The target is an EthD domain-containing protein: MAYIISVVYPAGAKFNKDYYLTTHMPLVQKLWAPVGLKGWRVAEYTNPGAPYAFQAWLEWESDKHADEGVKSAAGATIFADVPNFSDQAAAVLSGQQIGSASW

The starting binder is a nanobody (VHH): DVQLVESGGGLVQPGGSLRLSCAASGDISFLLSTGWYRQAPGKQRELVATIYGDGSTEYADSVKGRFTISRDNAKNTVYLQMNSLRPEDTAVYYCNALVLTRSGILGDYWGQGTLVTVSS

Here is the predicted structure of the unmutated complex.
Amino acid sequence: MAYIISVVYPAGAKFNKDYYLTTHMPLVQKLWAPVGLKGWRVAEYTNPGAPYAFQAWLEWESDKHADEGVKSAAGATIFADVPNFSDQAAAVLSGQQIGSASW
Amino acid sequence: DVQLVESGGGLVQPGGSLRLSCAASGDISFLLSTGWYRQAPGKQRELVATIYGDGSTEYADSVKGRFTISRDNAKNTVYLQMNSLRPEDTAVYYCNALVLTRSGILGDYWGQGTLVTVSS
Repeated sequence: MAYIISVVYPAGAKFNKDYYLTTHMPLVQKLWAPVGLKGWRVAEYTNPGAPYAFQAWLEWESDKHADEGVKSAAGATIFADVPNFSDQAAAVLSGQQIGSASW
Repeated sequence: DVQLVESGGGLVQPGGSLRLSCAASGDISFLLSTGWYRQAPGKQRELVATIYGDGSTEYADSVKGRFTISRDNAKNTVYLQMNSLRPEDTAVYYCNALVLTRSGILGDYWGQGTLVTVSS
């Protein structure tokens, strides 16, 4: 059962998608995969009126792994990188995965 | 919001010591990092020392062995003990913190700066 950290970025921010995909997310994977990050997905939201334009989902092995990852030097490095691609503050959500399906 | 207040700067002779304090207050759920930067006249701001949420630390090479960063978790206060001070340590020292607020917002905050002068 995975633990999820979701990071959302406000609609209207100046957001550098190329940096995000080619620099930031690889940095996230490099620093956090060894310590329990199992995967990530990102989306750009285009529906009118959306309060957020971009979102990452970070799938962790457990809540303990996620907590330790966030609180480490790696976590600080990852979150300090946000101003390099977004001119507005990120919001961070975290919680237990409570269901999934694939077909 | 979050406020950082530095104290402890001043004039000191070469070889002397100072202890800087940075008190953080406000809408703080977790301090991801807290640390010290310095800026000498005409120079860019540079990292001096950082303490991370897990207690690990990082130092600039120029201050290793002379400066020690520490934290009082109960007071949300970070200290920089500066020993064996040299004239090249003269700068304005700024506290910086990367904060997760109680509403889940990630913010980067700076103090006003405190002047350290190392001179005979």

The site is a largely hydrophobic helical stretch of the target, from Val70 to Val82, together with a loop and strand from Ala89 to Val92. Residues are numbered sequentially along each chain, not by an antibody scheme. All structures and effects on binding described here are computed estimates, not measurements.

At the start, the binder's CDR1 rests Phe30 on target Lys71, and Leu32 on target Val70 and Phe79. In CDR2, Tyr52 covers target Ala73 and Ala76, while Gly53 and Asp54 form backbone hydrogen bonds with target Lys71. In CDR3, Leu98 lies against target Ala76, Phe79 and Ala80, and Leu100, Ile105 and Leu106 touch target Val92, Ala91 and Phe79, respectively. Backbone hydrogen bonds also join binder Gly104 to target Val92 and binder Leu106 to target Ala90. Every mutation below is in the binder.

Is L100I expected to be affinity-enhancing or affinity-reducing?

Prediction: Enhancing, and this candidate becomes the parent sequence. In CDR3, Leu100 leans on target Val92, whereas its branched isomer Ile100 finds no lasting partner here. Elsewhere, binder Leu106 gains contact with target Val82, and binder Asp54 leaves target Ser72. The benefit may be indirect, arising from how the loop settles.

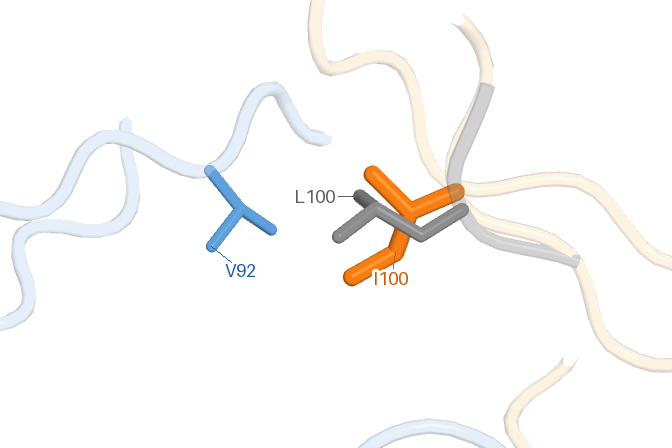
L100I beside target Val92, with the old side chain in gray, the new one in orange and the target in blue. These views use one predicted model apiece and draw its polar contacts as dashes; only those that persist from model to model count as bonds in the text.

Suppose Y52S is introduced: what happens to binding?

Prediction: Binding decreases, so the parent sequence stays. The CDR2 tyrosine covers target Ser72, Ala73 and Ala76, but serine only grazes this patch, and binder Leu98 also loses target Ala76. Small target residues expose a shallow surface that probably suits a broad ring.

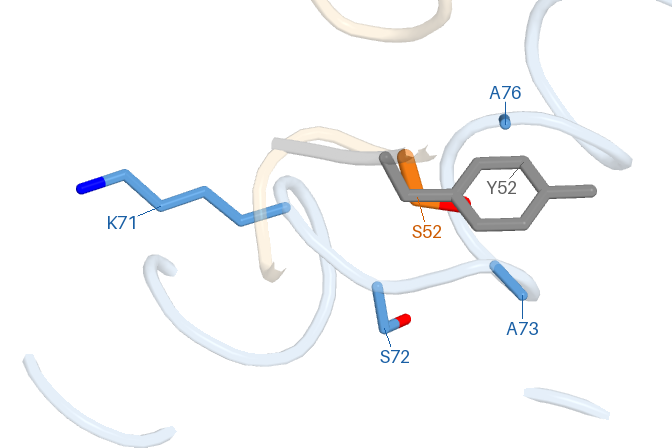
Y52S with target Lys71, Ser72, Ala73 and Ala76.

Does S56R/L106Y favour binding or disfavour it?

Prediction: It strongly disfavours binding and is dropped. In CDR2, Ser56 brushes target Ala73, while arginine holds no contact. In CDR3, Tyr106 keeps target Phe79 and the backbone bond to Ala90, but loses leucine's packing against Val82 and Ala90. A poorly fitting ring is plausible, though this candidate cannot separate the two mutations.

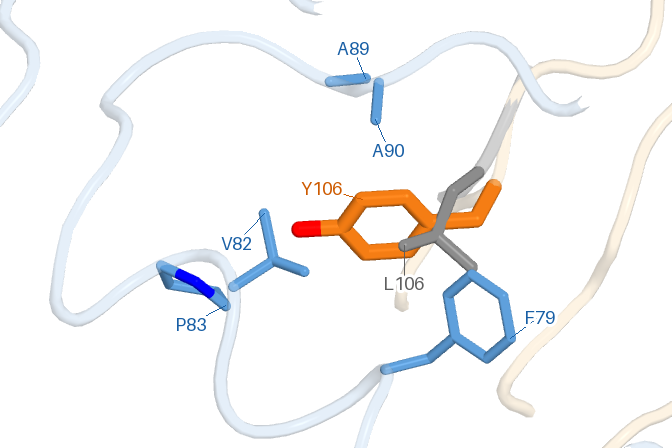
L106Y among target Phe79, Val82, Pro83, Ala89 and Ala90.

Does L31F/T101L do anything to binding at all?

Prediction: Yes, it strengthens it, and both mutations join L100I in the parent sequence. Neither CDR1 position 31 nor CDR3 position 101 touches the target consistently, before or after, although binder Phe30 now reaches target Val70. The larger hydrophobic side chains may help arrange the loops, but their own contacts do not explain the gain, and neither can be credited alone.

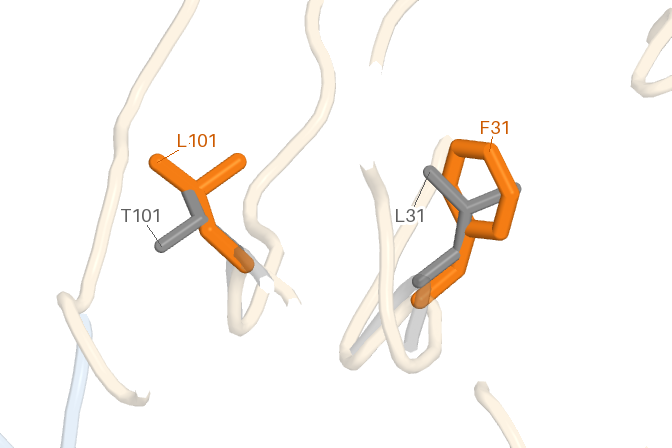
L31F/T101L, with no target residue near enough to be drawn.

How would you describe the impact of Y52N/D54E on binding?

Prediction: Strongly negative, and the pair is discarded. In CDR2, Asn52 merely skims target Lys71 to Ala73, giving up tyrosine's hold on Ala76, which binder Leu98 also loses. Glu54 preserves aspartate's contacts with target Lys71 and adds Ser72. The resemblance to Y52S suggests that the missing ring matters.

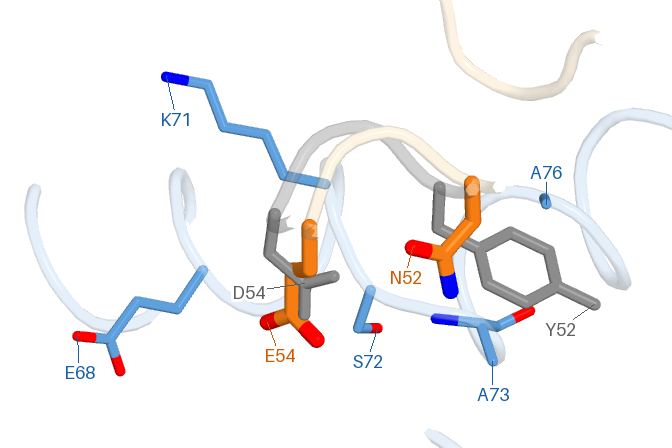
Y52N/D54E with target Glu68, Lys71, Ser72, Ala73 and Ala76.

Would you expect D54L/L98I to enhance affinity or reduce it?

Prediction: To reduce it greatly, so neither mutation is kept. In the parent sequence, CDR2 Asp54 sits against target Lys71, and CDR3 Leu98 against target Ala76, Phe79 and Ala80. The candidate cannot be placed reliably, leaving its contacts unknown. Losing a negative charge near lysine or reshaping a central hydrophobic side chain could each contribute.

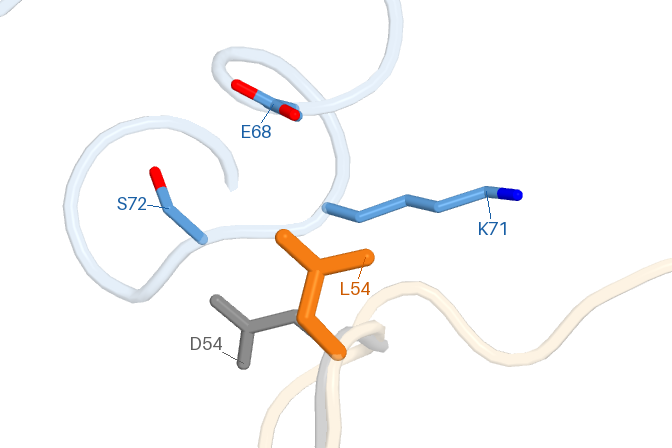
D54L laid onto the parent sequence's pose, near target Glu68, Lys71 and Ser72.

If L98P/I100E goes in, what happens to binding?

Prediction: Binding decreases sharply, and the parent sequence stands. There, Leu98 meets the target helix around Phe79, and Ile100 by now touches target Val92. No dependable arrangement emerges for the candidate. Proline restricts the backbone and glutamate brings charge to a nonpolar surface, so either could disrupt CDR3.

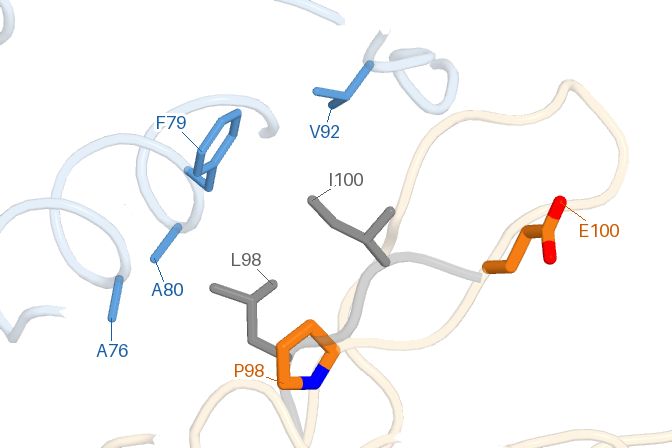
L98P/I100E overlaid on the parent sequence's pose, with target Ala76, Phe79, Ala80 and Val92.

Is binding favoured or disfavoured by F30P/L98A?

Prediction: Heavily disfavoured, and the candidate is set aside. CDR1 Pro30 loses phenylalanine's contact with target Val70, and CDR3 Ala98 loses leucine's contacts with target Ala76, Phe79 and Ala80. Binder Leu106 also slips off target Val82. Both replacements are probably too small to reach the helical surface.

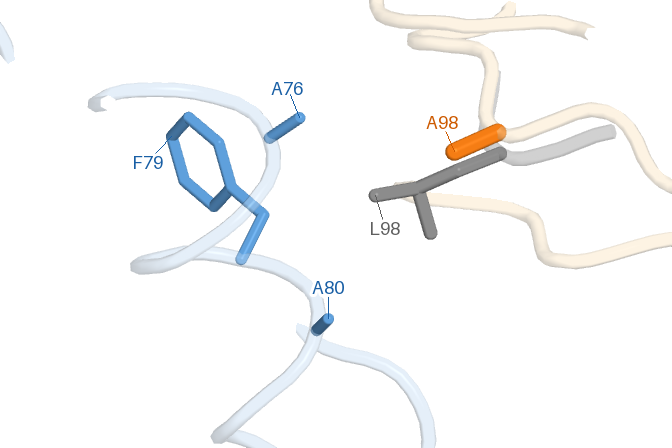
L98A opposite target Ala76, Phe79 and Ala80.

Does F30I/L32N make any difference to binding?

Prediction: Yes, it weakens it greatly and is not retained. In CDR1, Ile30 lets go of target Val70, while Asn32 trades leucine's packing on target Val70 and Phe79 for a hydrogen bond to the Val70 backbone. Binder Ile100 gains target Phe79, but binder Leu106 loses Val82. The new bond apparently cannot repay the lost hydrophobic contact.

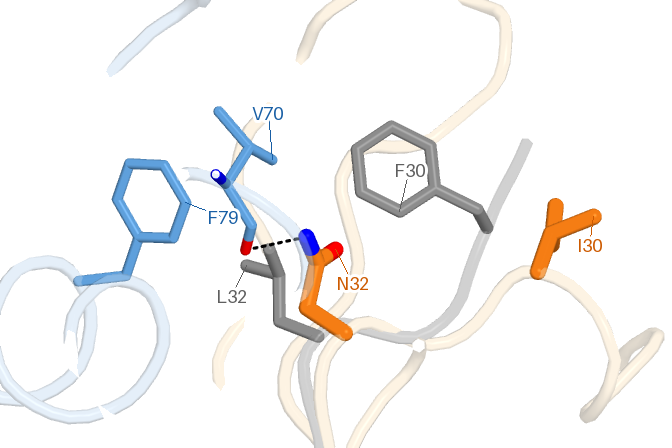
F30I/L32N beside target Val70 and Phe79.

What is the likely impact of D54Y on binding?

Prediction: Very negative, so Asp54 stays. This CDR2 aspartate lies against target Lys71 and bonds to it backbone to backbone. With tyrosine, the binder's placement is too uncertain to read contacts from. The ring may crowd the turn, or the charge near the lysine may be missed.

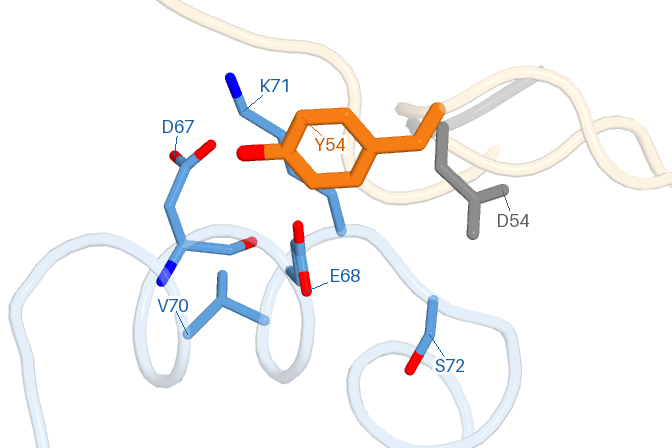
D54Y superimposed on the parent sequence's pose, near target Asp67, Glu68, Val70, Lys71 and Ser72.

Is F30Y/L106D expected to raise affinity or lower it?

Prediction: To lower it substantially, and the pair is dropped. CDR1 Tyr30 no longer holds target Val70. CDR3 Asp106 gives up leucine's packing on target Phe79, Val82 and Ala90, along with the backbone bond. Burying a carboxylate in that hydrophobic patch is probably costly, although F30Y may share responsibility.

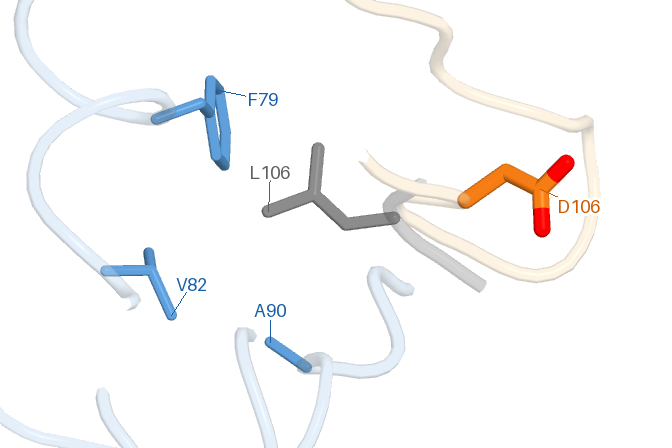
L106D with target Phe79, Val82 and Ala90.

With S33R/Y52F introduced, what happens to binding?

Prediction: Binding stays about the same, and the parent sequence is unchanged. CDR1 Arg33 rests on target Ala76, which serine only brushes. CDR2 Phe52 loses target Ser72 but still covers Ala73 and Ala76. Alongside the serine and asparagine candidates, this suggests that the ring matters more than its hydroxyl, unless arginine is masking a loss.

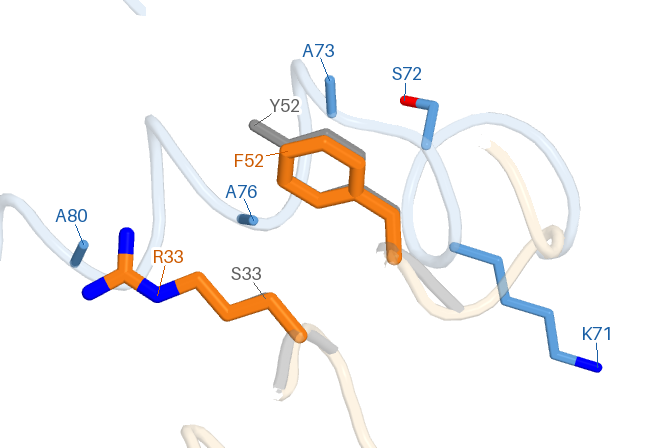
S33R/Y52F with target Lys71, Ser72, Ala73, Ala76 and Ala80.

Does G104D/L106Y favour binding or work against it?

Prediction: It works strongly against binding and is discarded. In CDR3, Asp104 keeps glycine's backbone bond to target Val92. Tyr106 keeps target Phe79, Val82 and the bond to Ala90, losing only the packing on Ala90. Such modest contact changes do not explain so large a drop.

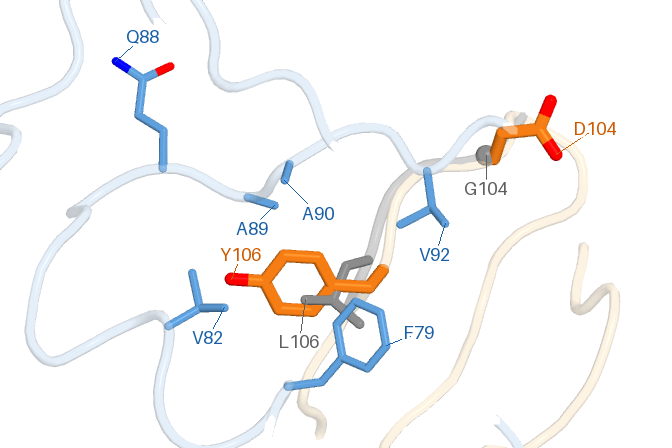
G104D/L106Y with target Phe79, Val82, Gln88, Ala89, Ala90 and Val92.

Does L106I affect binding at all?

Prediction: Not really, and Leu106 is retained. Isoleucine preserves this CDR3 position's contact with target Phe79 and backbone bond to Ala90, while its other packing moves from Val82 and Ala90 to Val92. Binder Phe30 loses target Val70, and binder Ile100 loses Val92. An aliphatic side chain of equal size seems acceptable despite the rearrangement.

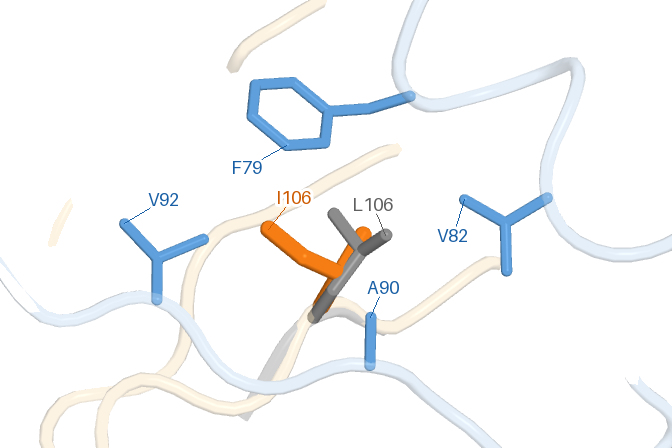
L106I among target Phe79, Val82, Ala90 and Val92.

How would you describe the impact of L106Y on its own?

Prediction: Strongly negative, so the parent sequence stays. Tyrosine keeps all of the CDR3 leucine's target partners and even adds Ala89, so lost contacts are no explanation. Its bulk or hydroxyl may fit this patch poorly. This mutation could suffice to explain the earlier pairs containing it, leaving the effects of S56R and G104D unresolved.

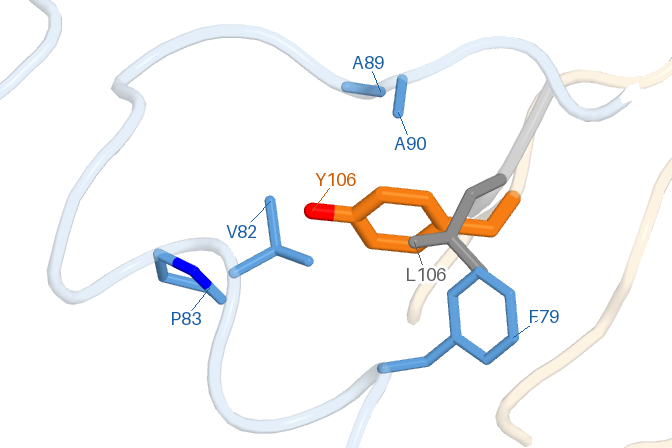
L106Y beside target Phe79, Val82, Pro83, Ala89 and Ala90.

Should L32I/L106Y be affinity-enhancing or affinity-reducing?

Prediction: Reducing, and it is not carried forward. CDR1 Ile32 keeps target Phe79 but exchanges Val70 for Ala76. CDR3 Tyr106 touches target Phe79 and hydrogen-bonds to its backbone, retaining the Ala90 bond but not the packing on Val82 or Ala90. Binder Leu98 loses target Phe79. The drop is smaller than with L106Y alone, so Ile32 may partly accommodate the ring.

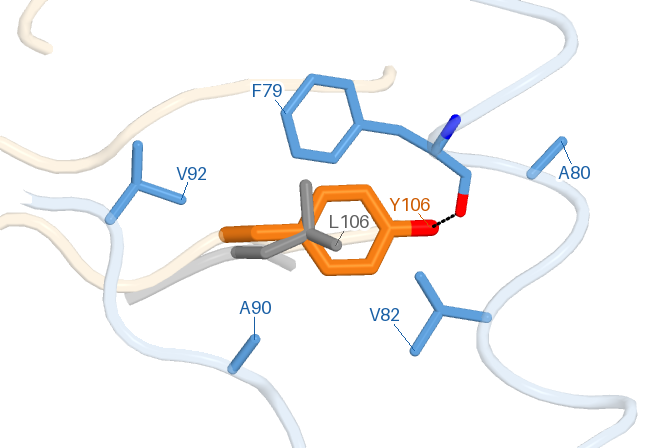
L106Y with target Phe79, Ala80, Val82, Ala90 and Val92.

Suppose D54E is introduced alone: what happens to binding?

Prediction: Binding stays roughly put, and the parent sequence keeps Asp54. Glutamate maintains the CDR2 backbone bond and packing with target Lys71 and also reaches Ser72. Compared with the leucine and tyrosine candidates, this suggests a preference for an acidic residue. It also points to Y52N as the main liability in Y52N/D54E.

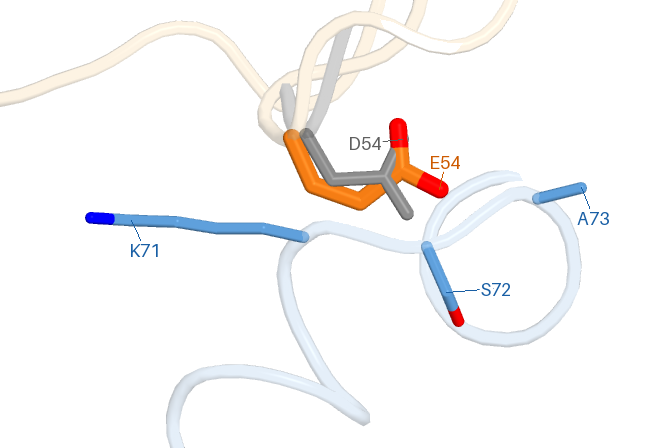
D54E next to target Lys71, Ser72 and Ala73.

Does L98F favour binding or disfavour it?

Prediction: It disfavours binding, so Leu98 remains. The CDR3 phenylalanine still meets target Phe79 and Ala80 but misses Ala76. Binder Leu32 also loses target Val70, and binder Leu106 loses Val82. A larger ring in the middle of the interface may hold its neighbours away from the surface.

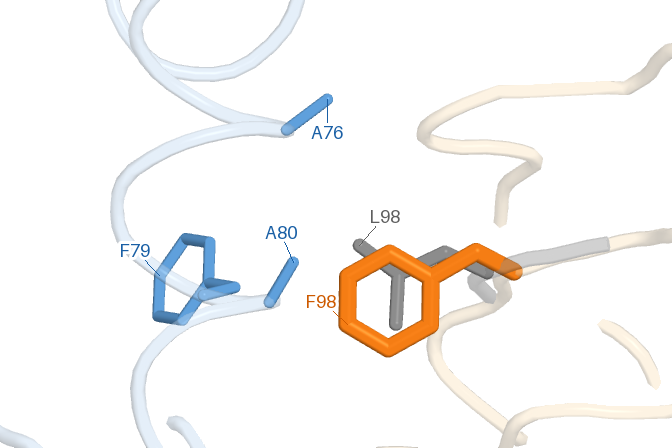
L98F opposite target Ala76, Phe79 and Ala80.

Does L32F/G104S do anything to binding?

Prediction: Not really; it is about neutral and is not adopted. CDR1 Phe32 keeps leucine's contacts with target Val70 and Phe79 and adds Ala76. CDR3 Ser104 preserves the bond to target Val92, which requires only backbone atoms. Both positions appear to have some spare room, at least in combination.

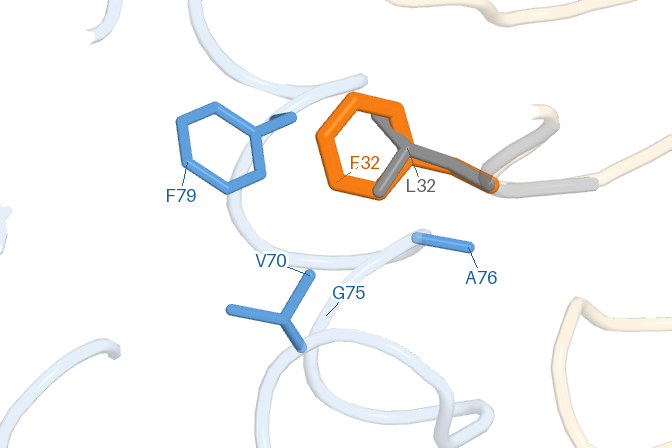
L32F with target Val70, Gly75, Ala76 and Phe79.

The best design overall carries L31F/L100I/T101L, has a confidently modelled interface and is predicted to bind better than the starting nanobody: DVQLVESGGGLVQPGGSLRLSCAASGDISFFLSTGWYRQAPGKQRELVATIYGDGSTEYADSVKGRFTISRDNAKNTVYLQMNSLRPEDTAVYYCNALVILRSGILGDYWGQGTLVTVSS

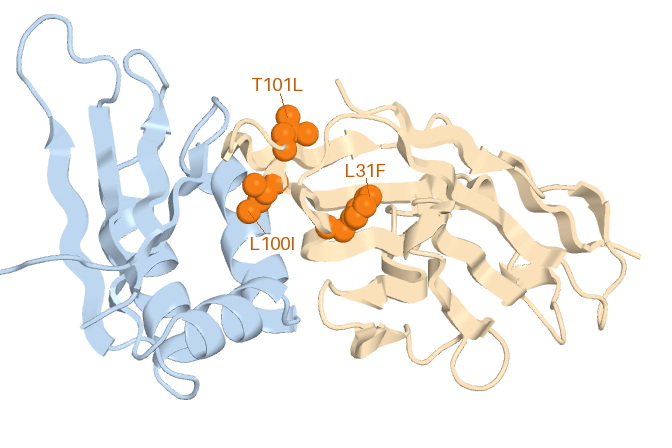
The whole final complex, with the target in pale blue, the binder in pale orange and the L31F/L100I/T101L side chains as orange spheres.

Against this target, the predictions favour well-fitted hydrophobic side chains around target Phe79, supplied by binder positions 32, 98 and 106. Leucine does best of the residues tried at 98, leucine or isoleucine suits 106, and 32 appears to accept leucine or phenylalanine. Beside this core, they favour an aromatic ring at binder position 52 over target Ala73 and Ala76, and aspartate or glutamate at 54 beside target Lys71. Binder Phe30 on target Val70 seems worth keeping, though it is never changed alone.

The favoured designs also preserve the backbone hydrogen bonds from binder Gly53 and Asp54 to target Lys71, from Gly104 to target Val92, and from Leu106 to target Ala90. The predicted gains come from the margins, through binder Ile100 and the pairing of Phe31 with Leu101, perhaps by settling the loops.

In the binder, the predictions argue against small polar residues at 52, tyrosine at 54 or 106, and phenylalanine at 98. Paired mutations also warn, less directly, against shortening 98, putting proline at 30 or 98, and placing polar or charged groups at 32, 100 or 106. An added contact or hydrogen bond does not by itself improve predicted binding; the side chain's size and chemistry seem to matter more.